The target is a DUF6973 domain-containing protein from Sinorhizobium. Its binding site spans helices and neighbouring loops, where a few nonpolar side chains lie among many acidic ones. The binder is a nanobody, and both chains are numbered sequentially rather than by an antibody scheme. Every structure and outcome described here is computed, not measured.

Target sequence: MSEYLRNQIVQKMLGEPKQSPARMPPARQAADTQPSSGSGPLGAAEVDAANALGAAYYQYPGYFKKGQGGLAGYQREKLAAEFGWSPAGMGKYEAALRAGPLNGLAAWGDSRTASAVAPELNVPECAPGNGYARANKRPHNDCRDAFRHAYWSALMAQRDEEDAAMLGDAYERSSKGPYAEVYMDLYNNRVGRRIGSANKDASGEQIFDLVADELEKRRLITSPFQALKR

Starting nanobody: QVQLQESGGGLVQPGGSLRLSCAASGSVSSILYMGWYRQPPGKQREWVATIRSNDKAHYADSVKGRFAISRDNAKNTVYLQMNDLKPEDTAVYYCNALTMRGGSWGQGTQVTVSS

The predicted pose of the binder on its target:
């Protein structure tokens, strides 16, 4: 699944002029857009976001080398002005670009796969009405969300564990959630990275089973209450 | 991208048995698990059972011990054997498959348990 989405994104990027396009317009709506969940082809907003990442990487290759510190303020301002990226989203875009244009896009494909799978997941710990969402009277940070984080992180870590950690951390640092919710997500991301890095040749279906087994063995944090007891 | 076809529904007396079948076609290699849901008259759709590609199966408490889910890998078909049927088992039964691209649903098959 994620390979299909990665290939679709890569083909779209390769089919457009890369060397001397006409001046690329600022990415509309794509500025703060993340790939949406779903089973269909990429929409226009996702394509615009992918093209903006490619353009930023091509136009500013020195900004995103691994092992360098974060972007300086003037670099972030330049990217925000050029691509219409908000300050709140900048960390996510920077992380994707430091992974490299292909790996960053692949991580978005992995996010799309995880977001397509998790809401429809129905295993005993995630069955409707089994108590996870009802613990706080709202569907927040529940069993399916725990699975989504672990599965996304596992798929990314099959390619590169350091990139998976960097991307997962960037997504969580952009959150304004309480400590318990952030801890839950970071914990489950780490479980996922361990699975993915240990199983680099496994299929996405095999990774699904491994992460589902961790959920069934109660090795994921499935509510912020569990995070508070750590 | 996965198409599902249910069969095997019908009318049965309390205490009777039925076997539902769900044949999957299309991109079947991407299936993560298959399962059954049901929608009783005037109620919301509720989960019944799932079976993963590694044959791990799970059941709702209301059917555990009476229903058995199984699959035939060669035919990409999942079965729901329903025993000791009760009037409250009356519902439209839907086959479901979860793929890496999201879920797919069958059209449903009616099961009616009535004397």
């Amino acid at each position: 699944m994620s390979e299909y989405l990665r290939n679709q994104i890569v083909q779209k990027m390769l089919g457009e002029p890369k060397q001397s396009p006409a001046r690329m317009p600022p990415a509309r709506q794509a500025a703060d857009t993340q790939p949406s969940s779903g089973s269909g082809p990429l929409g226009a907003a996702e394509v615009d976001a992918a093209n903006a990442l490619g353009a930023a990487y091509y136009q500013y290759p020195g900004y995103f080398k691994k092992g360098q510190g974060g972007l300086a303020g003037y670099q972030r301002e330049k990217l925000a002005a050029e691509f219409g990226w908000s300050p709140a989203g900048m960390g996510k875009y920077e992380a994707a670009l430091r992974a490299g244009p292909l790996n960053g896009l692949a991580a978005w494909g992995d996010s799309r796969t995880a977001s397509a799978v998790a809401p429809e997941l129905n295993v005993p710990e995630c069955a409707p009405g089994n108590g996870y969402a009802r613990a706080n009277k709202r569907p927040h940070n529940d069993c399916r969300d725990a699975f989504r984080h672990a599965y996304w992180s596992a798929l990314m870590a099959q390619r590169d564990e350091e990139d998976a950690a960097m991307l997962g951390d960037a997504y969580e640092r952009s959150s304004k959630g309480p400590y318990a919710e952030v801890y839950m997500d970071l914990y489950n991301n780490r479980v996922g990275r361990r699975i993915g890095s240990a199983n680099k040749d496994a299929s996405g279906e095999q990774i699904f089973d491994l992460v589902a087994d961790e959920l069934e063995k109660r090795r994921l944090i499935t509510s912020p209450f569990q995070a508070l007891k750590r | 991208q996965v198409q599902l076809q249910e069969s095997g529904g019908g009318l049965v007396q309390p205490g009777g048995s039925l076997r539902l079948s769900c044949a999957a076609s299309g991109s079947v290699s991407s299936i993560l698990y298959m399962g059954w849901y049901r929608q009783p008259p005037g109620k919301q759709r509720e989960w019944v059972a799932t079976i993963r590609s590694n044959d791990k199966a799970h059941y709702a408490d209301s059917v555990k011990g009476r229903f058995a889910i199984s699959r035939d890998n060669a035919k990409n078909t999942v079965y729901l054997q329903m025993n000791d049927l009760k009037p409250e088992d009356t519902a439209v039964y839907y086959c479901n498959a979860l793929t890496m691209r999201g879920g797919s649903w069958g059209q449903g098959t009616q099961v009616t348990v009535s004397s």

At the outset, the binder's L32 rests against the target's V117, E205 and F208, while its R52 forms salt bridges with D209, D213 and E216. Each candidate is made from the reference, the best design so far, and compared with it.

## Candidate 1: S29H, S53G

Carrying S29H and S53G, the binder is predicted to attach more firmly. In CDR2, S53 only grazes the target's D209, whereas G53 makes a backbone hydrogen bond to E205, perhaps because glycine lets the loop adjust. H29 in CDR1 has no lasting contact, and framework residue W105 gains packing against the target's Y132. The mutations are not tested separately, and both enter the reference.

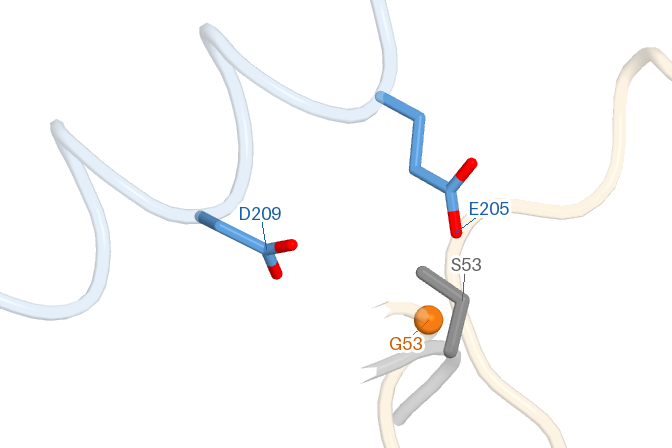
S53G near the target's E205 and D209, with the old side chain gray, the new orange and target residues blue. Throughout, dashed lines are the polar contacts of just the one model drawn; the text counts only contacts that most of the models share.

## Candidate 2: T50Q, R52Q, N54M

The T50Q, R52Q, N54M variant is thought to be far less able to bind, and has no reliable pose. In the reference CDR2, T50 brushes the target's N122, N54 packs against D209, and R52 pairs with D209 and D213. Neutral glutamine cannot replace those salt bridges, a plausible cause, though the other mutations may contribute. The reference stands.

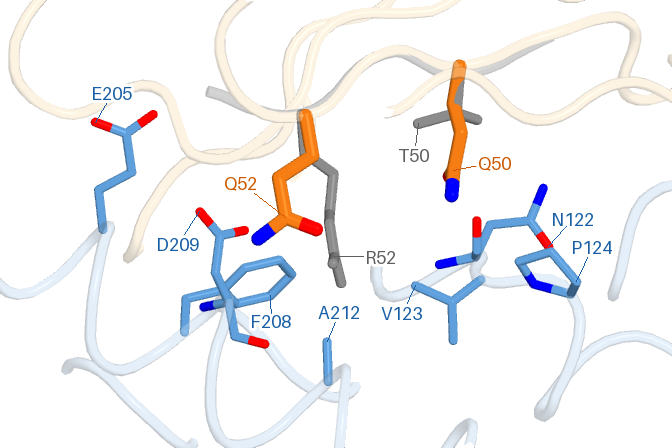
R52Q and T50Q, laid onto the reference pose, near the target's N122, F208 and D209.

## Candidate 3: L32Q, R101A

Under L32Q and R101A, modelled binding is severely impaired, with no convincing placement of the binder. L32 in CDR1 normally covers the target's V117, E205 and F208, a largely nonpolar surface that probably suits an amide poorly. Alanine also removes the side chain with which R101 in CDR3 packs against the target's S39. Neither mutation is kept.

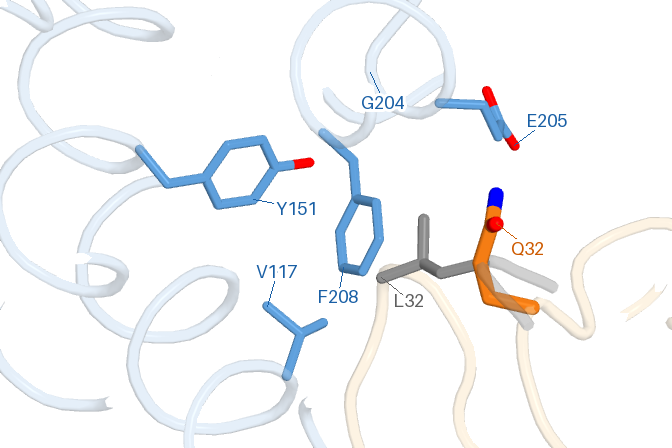
L32Q beside the target's V117, E205 and F208.

## Candidate 4: Y33R, G103D

Relative to the reference, Y33R with G103D makes the predicted interaction much weaker, leaving the pose unresolved. Y33 in CDR1 packs against the target's F208 and hydrogen-bonds to the N122 backbone, while G103 in CDR3 skims E120. Arginine may be awkward beside F208, or aspartate may repel E120. Both are discarded.

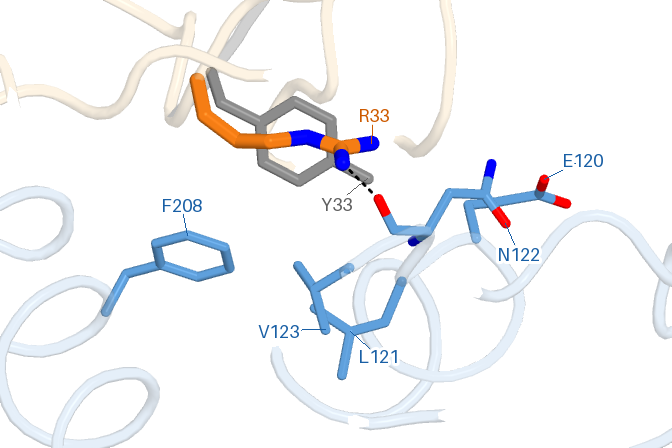
Y33R near the target's N122 and F208.

## Candidate 5: Y33Q, N54D

The Y33Q, N54D variant is expected to gain affinity. Q33 keeps the hydrogen bond to the target's N122 backbone but gives up packing on F208, so an aromatic ring appears dispensable here. D54 lies against D209 as asparagine did, now with like charges close together, and framework residue Y37 gains contact with the target's N130. These contacts do not readily explain the improvement. Both mutations join the reference.

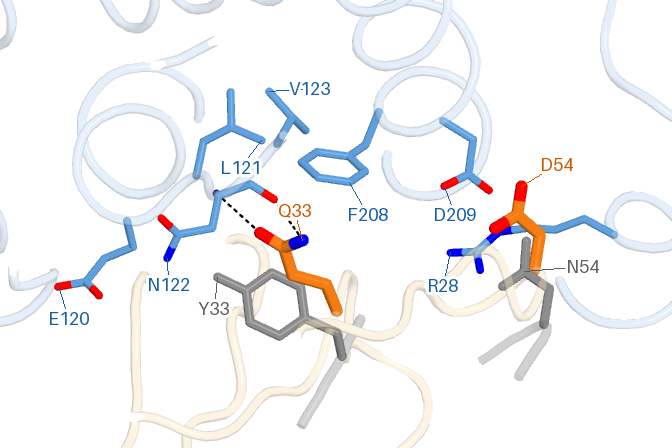
Y33Q and N54D with the target's N122, F208 and D209.

## Candidate 6: M34V, M100R

If M34V and M100R are introduced, predicted binding stays about the same. Binder position 34 makes no steady target contact with either side chain. In CDR3, R100 retains methionine's packing on the target's T113 and G204 and exchanges packing on E205 for a salt bridge, while the binder's Y37 loses N130. The new ion pair may merely offset what is lost. The reference is unchanged.

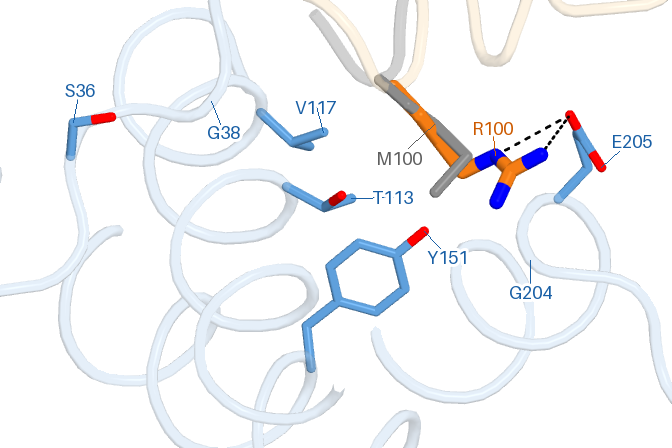
M100R among the target's T113, G204 and E205.

## Candidate 7: D54E, H58D

Carrying D54E and H58D, the binder is predicted to attach far less firmly, and no dependable pose emerges. H58 in CDR2 ordinarily packs on the target's P124 and hydrogen-bonds to E216, so aspartate would set one carboxylate against another. E54 also lengthens an acidic side chain already close to D209. Repulsion is a reasonable inference, and both mutations are dropped.

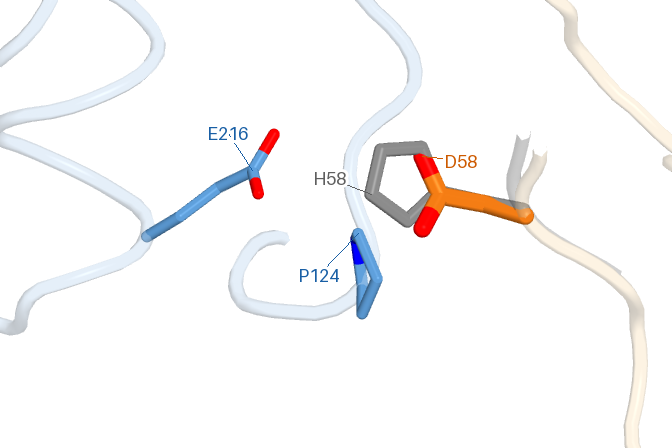
H58D, superimposed on the reference pose, beside the target's P124 and E216.

## Candidate 8: H29S, I31L, H58R

The H29S, I31L, H58R variant is thought to be better able to bind. R58 preserves histidine's packing on the target's P124, lies along E216, and forms salt bridges with E125 and E216. Its reach and charge offer the likeliest explanation, although it is not tested alone: the restored S29 has no steady contact, and L31 only grazes E205.

The binder's contacts nearby also shift. Q33 loses its hydrogen bond to the target's N122 backbone, Y37 takes one up and leaves N130, and W47 settles against P124. All three mutations are carried forward.

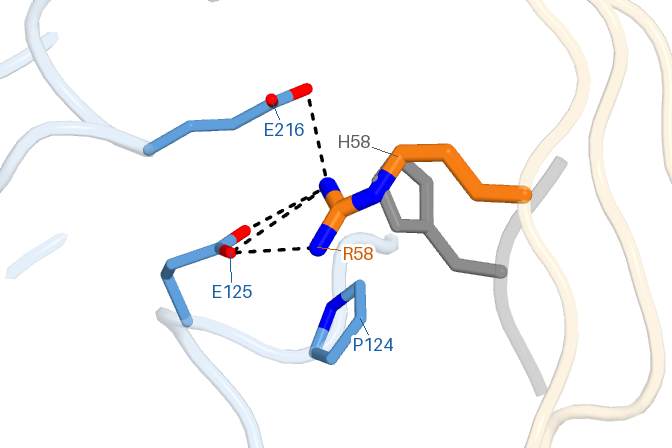
H58R with the target's P124, E125 and E216.

## Candidate 9: D54Q, G102Q

Under D54Q and G102Q, computed binding is greatly impaired. Q102 in CDR3 gains a hydrogen bond to the target's S39, where glycine only brushed A116 and E120. Q54, however, loses aspartate's contact with D209. Elsewhere in the binder, R52 stops packing on D209 and takes over the E216 salt bridge from K56, while Y37 loses its bond to the N122 backbone. This rearrangement may outweigh the new bond, despite the removal of a like-charge pair. The reference remains.

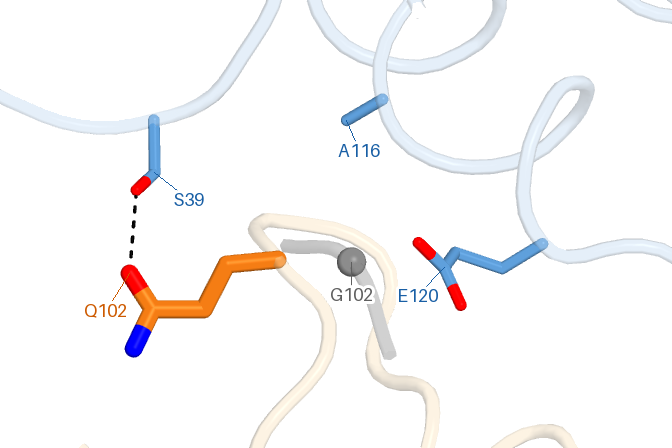
G102Q near the target's S39, A116 and E120.

## Candidate 10: L32R, R52I

Relative to the reference, L32R with R52I makes the modelled interaction far weaker, with no trustworthy pose. The pair puts a charge where leucine meets the target's V117 and F208, and a hydrocarbon where arginine pairs with D209 and D213. Either mismatch could suffice, and neither mutation is retained.

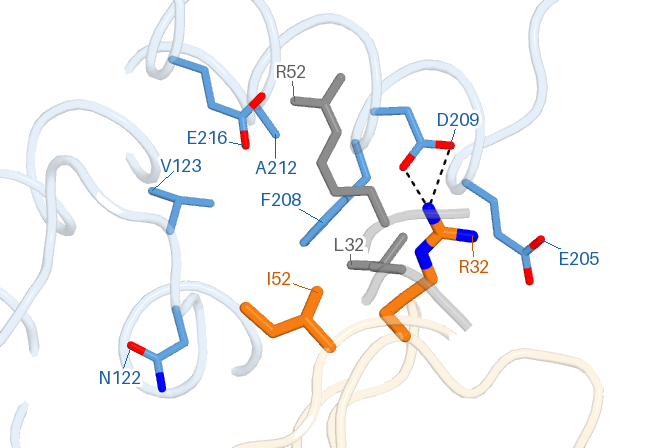
L32R and R52I near the target's E205, F208 and D209.

## Candidate 11: L98I, G103F

The L98I, G103F variant is expected to lose much of its affinity, and its position on the target is uncertain. L98 in CDR3 nestles among the target's V117, E120, L121 and F208. Isoleucine is similarly nonpolar but branches nearer the backbone, which may spoil that fit. Alternatively, phenylalanine may crowd E120, which G103 only skims. Both are set aside.

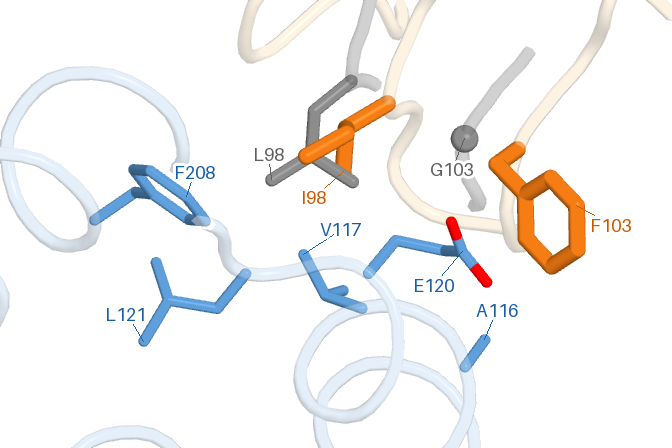
L98I and G103F among the target's V117, E120, L121 and F208.

## Candidate 12: L31T, G102E, G103R

If L31T, G102E and G103R are introduced, binding is predicted to weaken sharply, without a credible pose. The replaced residues make only glancing contacts: L31 with the target's E205, G102 with A116 and E120, and G103 with E120. Lost contacts therefore explain little, and the glycines may instead supply clearance or flexibility in CDR3. The reference holds.

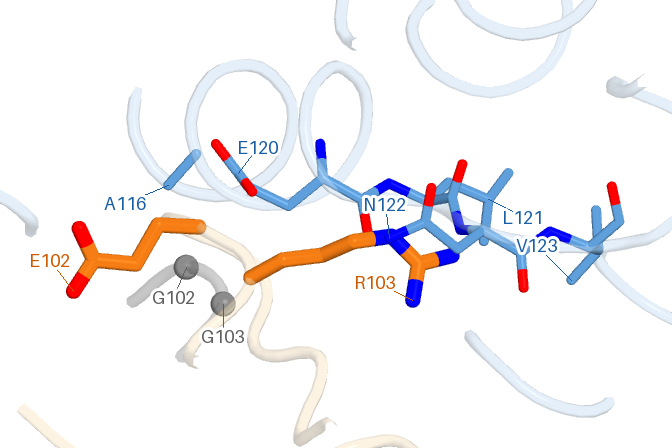
G103R and G102E, overlaid on the reference pose, near the target's A116 and E120.

## Candidate 13: R58N, M100E, R101K

Carrying R58N, M100E and R101K, the binder is expected to attach much less firmly. N58 still touches the target's P124 but forfeits the salt bridges to E125 and E216. E100 keeps T113 but loses G204 and E205, possibly repelled by the latter. K101 grazes A116 just as arginine does, so the first two mutations are the likelier causes. None is adopted.

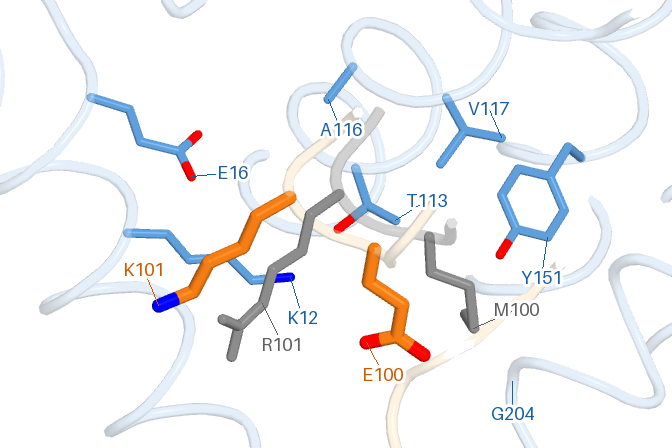
M100E and R101K near the target's T113, A116 and G204.

## Candidate 14: Q33N, R101L, G103K

The Q33N, R101L, G103K variant is thought to be far less able to bind, again lacking a reliable pose. In the reference, Q33 lightly touches the target's N122, V123 and F208, R101 brushes A116, and G103 skims E120. Such faint contacts leave the loss unexplained, though every candidate replacing G103 fares badly, always alongside other mutations. The reference is retained.

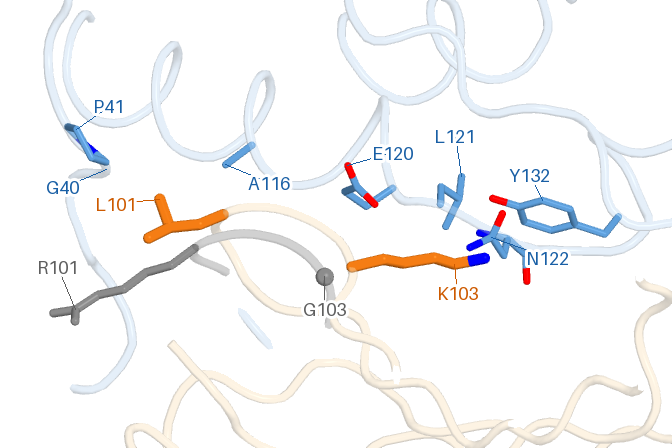
G103K and R101L, placed on the reference pose, near the target's A116 and E120.

## What the target wants

The best design is candidate 8, which differs from the start by I31L, Y33Q, S53G, N54D and H58R. It is predicted to bind far better than the starting nanobody, through a confidently modelled interface.

Final nanobody: QVQLQESGGGLVQPGGSLRLSCAASGSVSSLLQMGWYRQPPGKQREWVATIRGDDKARYADSVKGRFAISRDNAKNTVYLQMNDLKPEDTAVYYCNALTMRGGSWGQGTQVTVSS

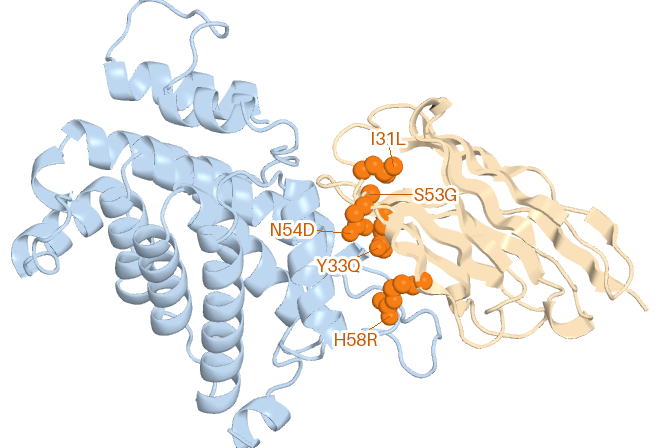
The final complex, with the target pale blue, the binder pale orange and side chains that differ from the start as orange spheres.

Because mutations come in groups, preferences at single positions remain inferences. The predictions favor a nonpolar centre, with the binder's L32 and L98 against the target's V117 and F208. Beside it, they favor long, positive side chains: R52, K56 and R58 engage the acidic stretch formed by the target's D209, D213, E216 and E125. The binder's framework completes the interface, with Y37, R45, W47 and W105 along the target loop from N122 to Y132.

The better-predicted binders also have glycine at 53, a short asparagine or aspartate at 54, and methionine or arginine at 100. The predictions argue against polar replacements for L32, removing the charge of R52, placing acids at 58 or 100, and adding side chains at G102 or G103.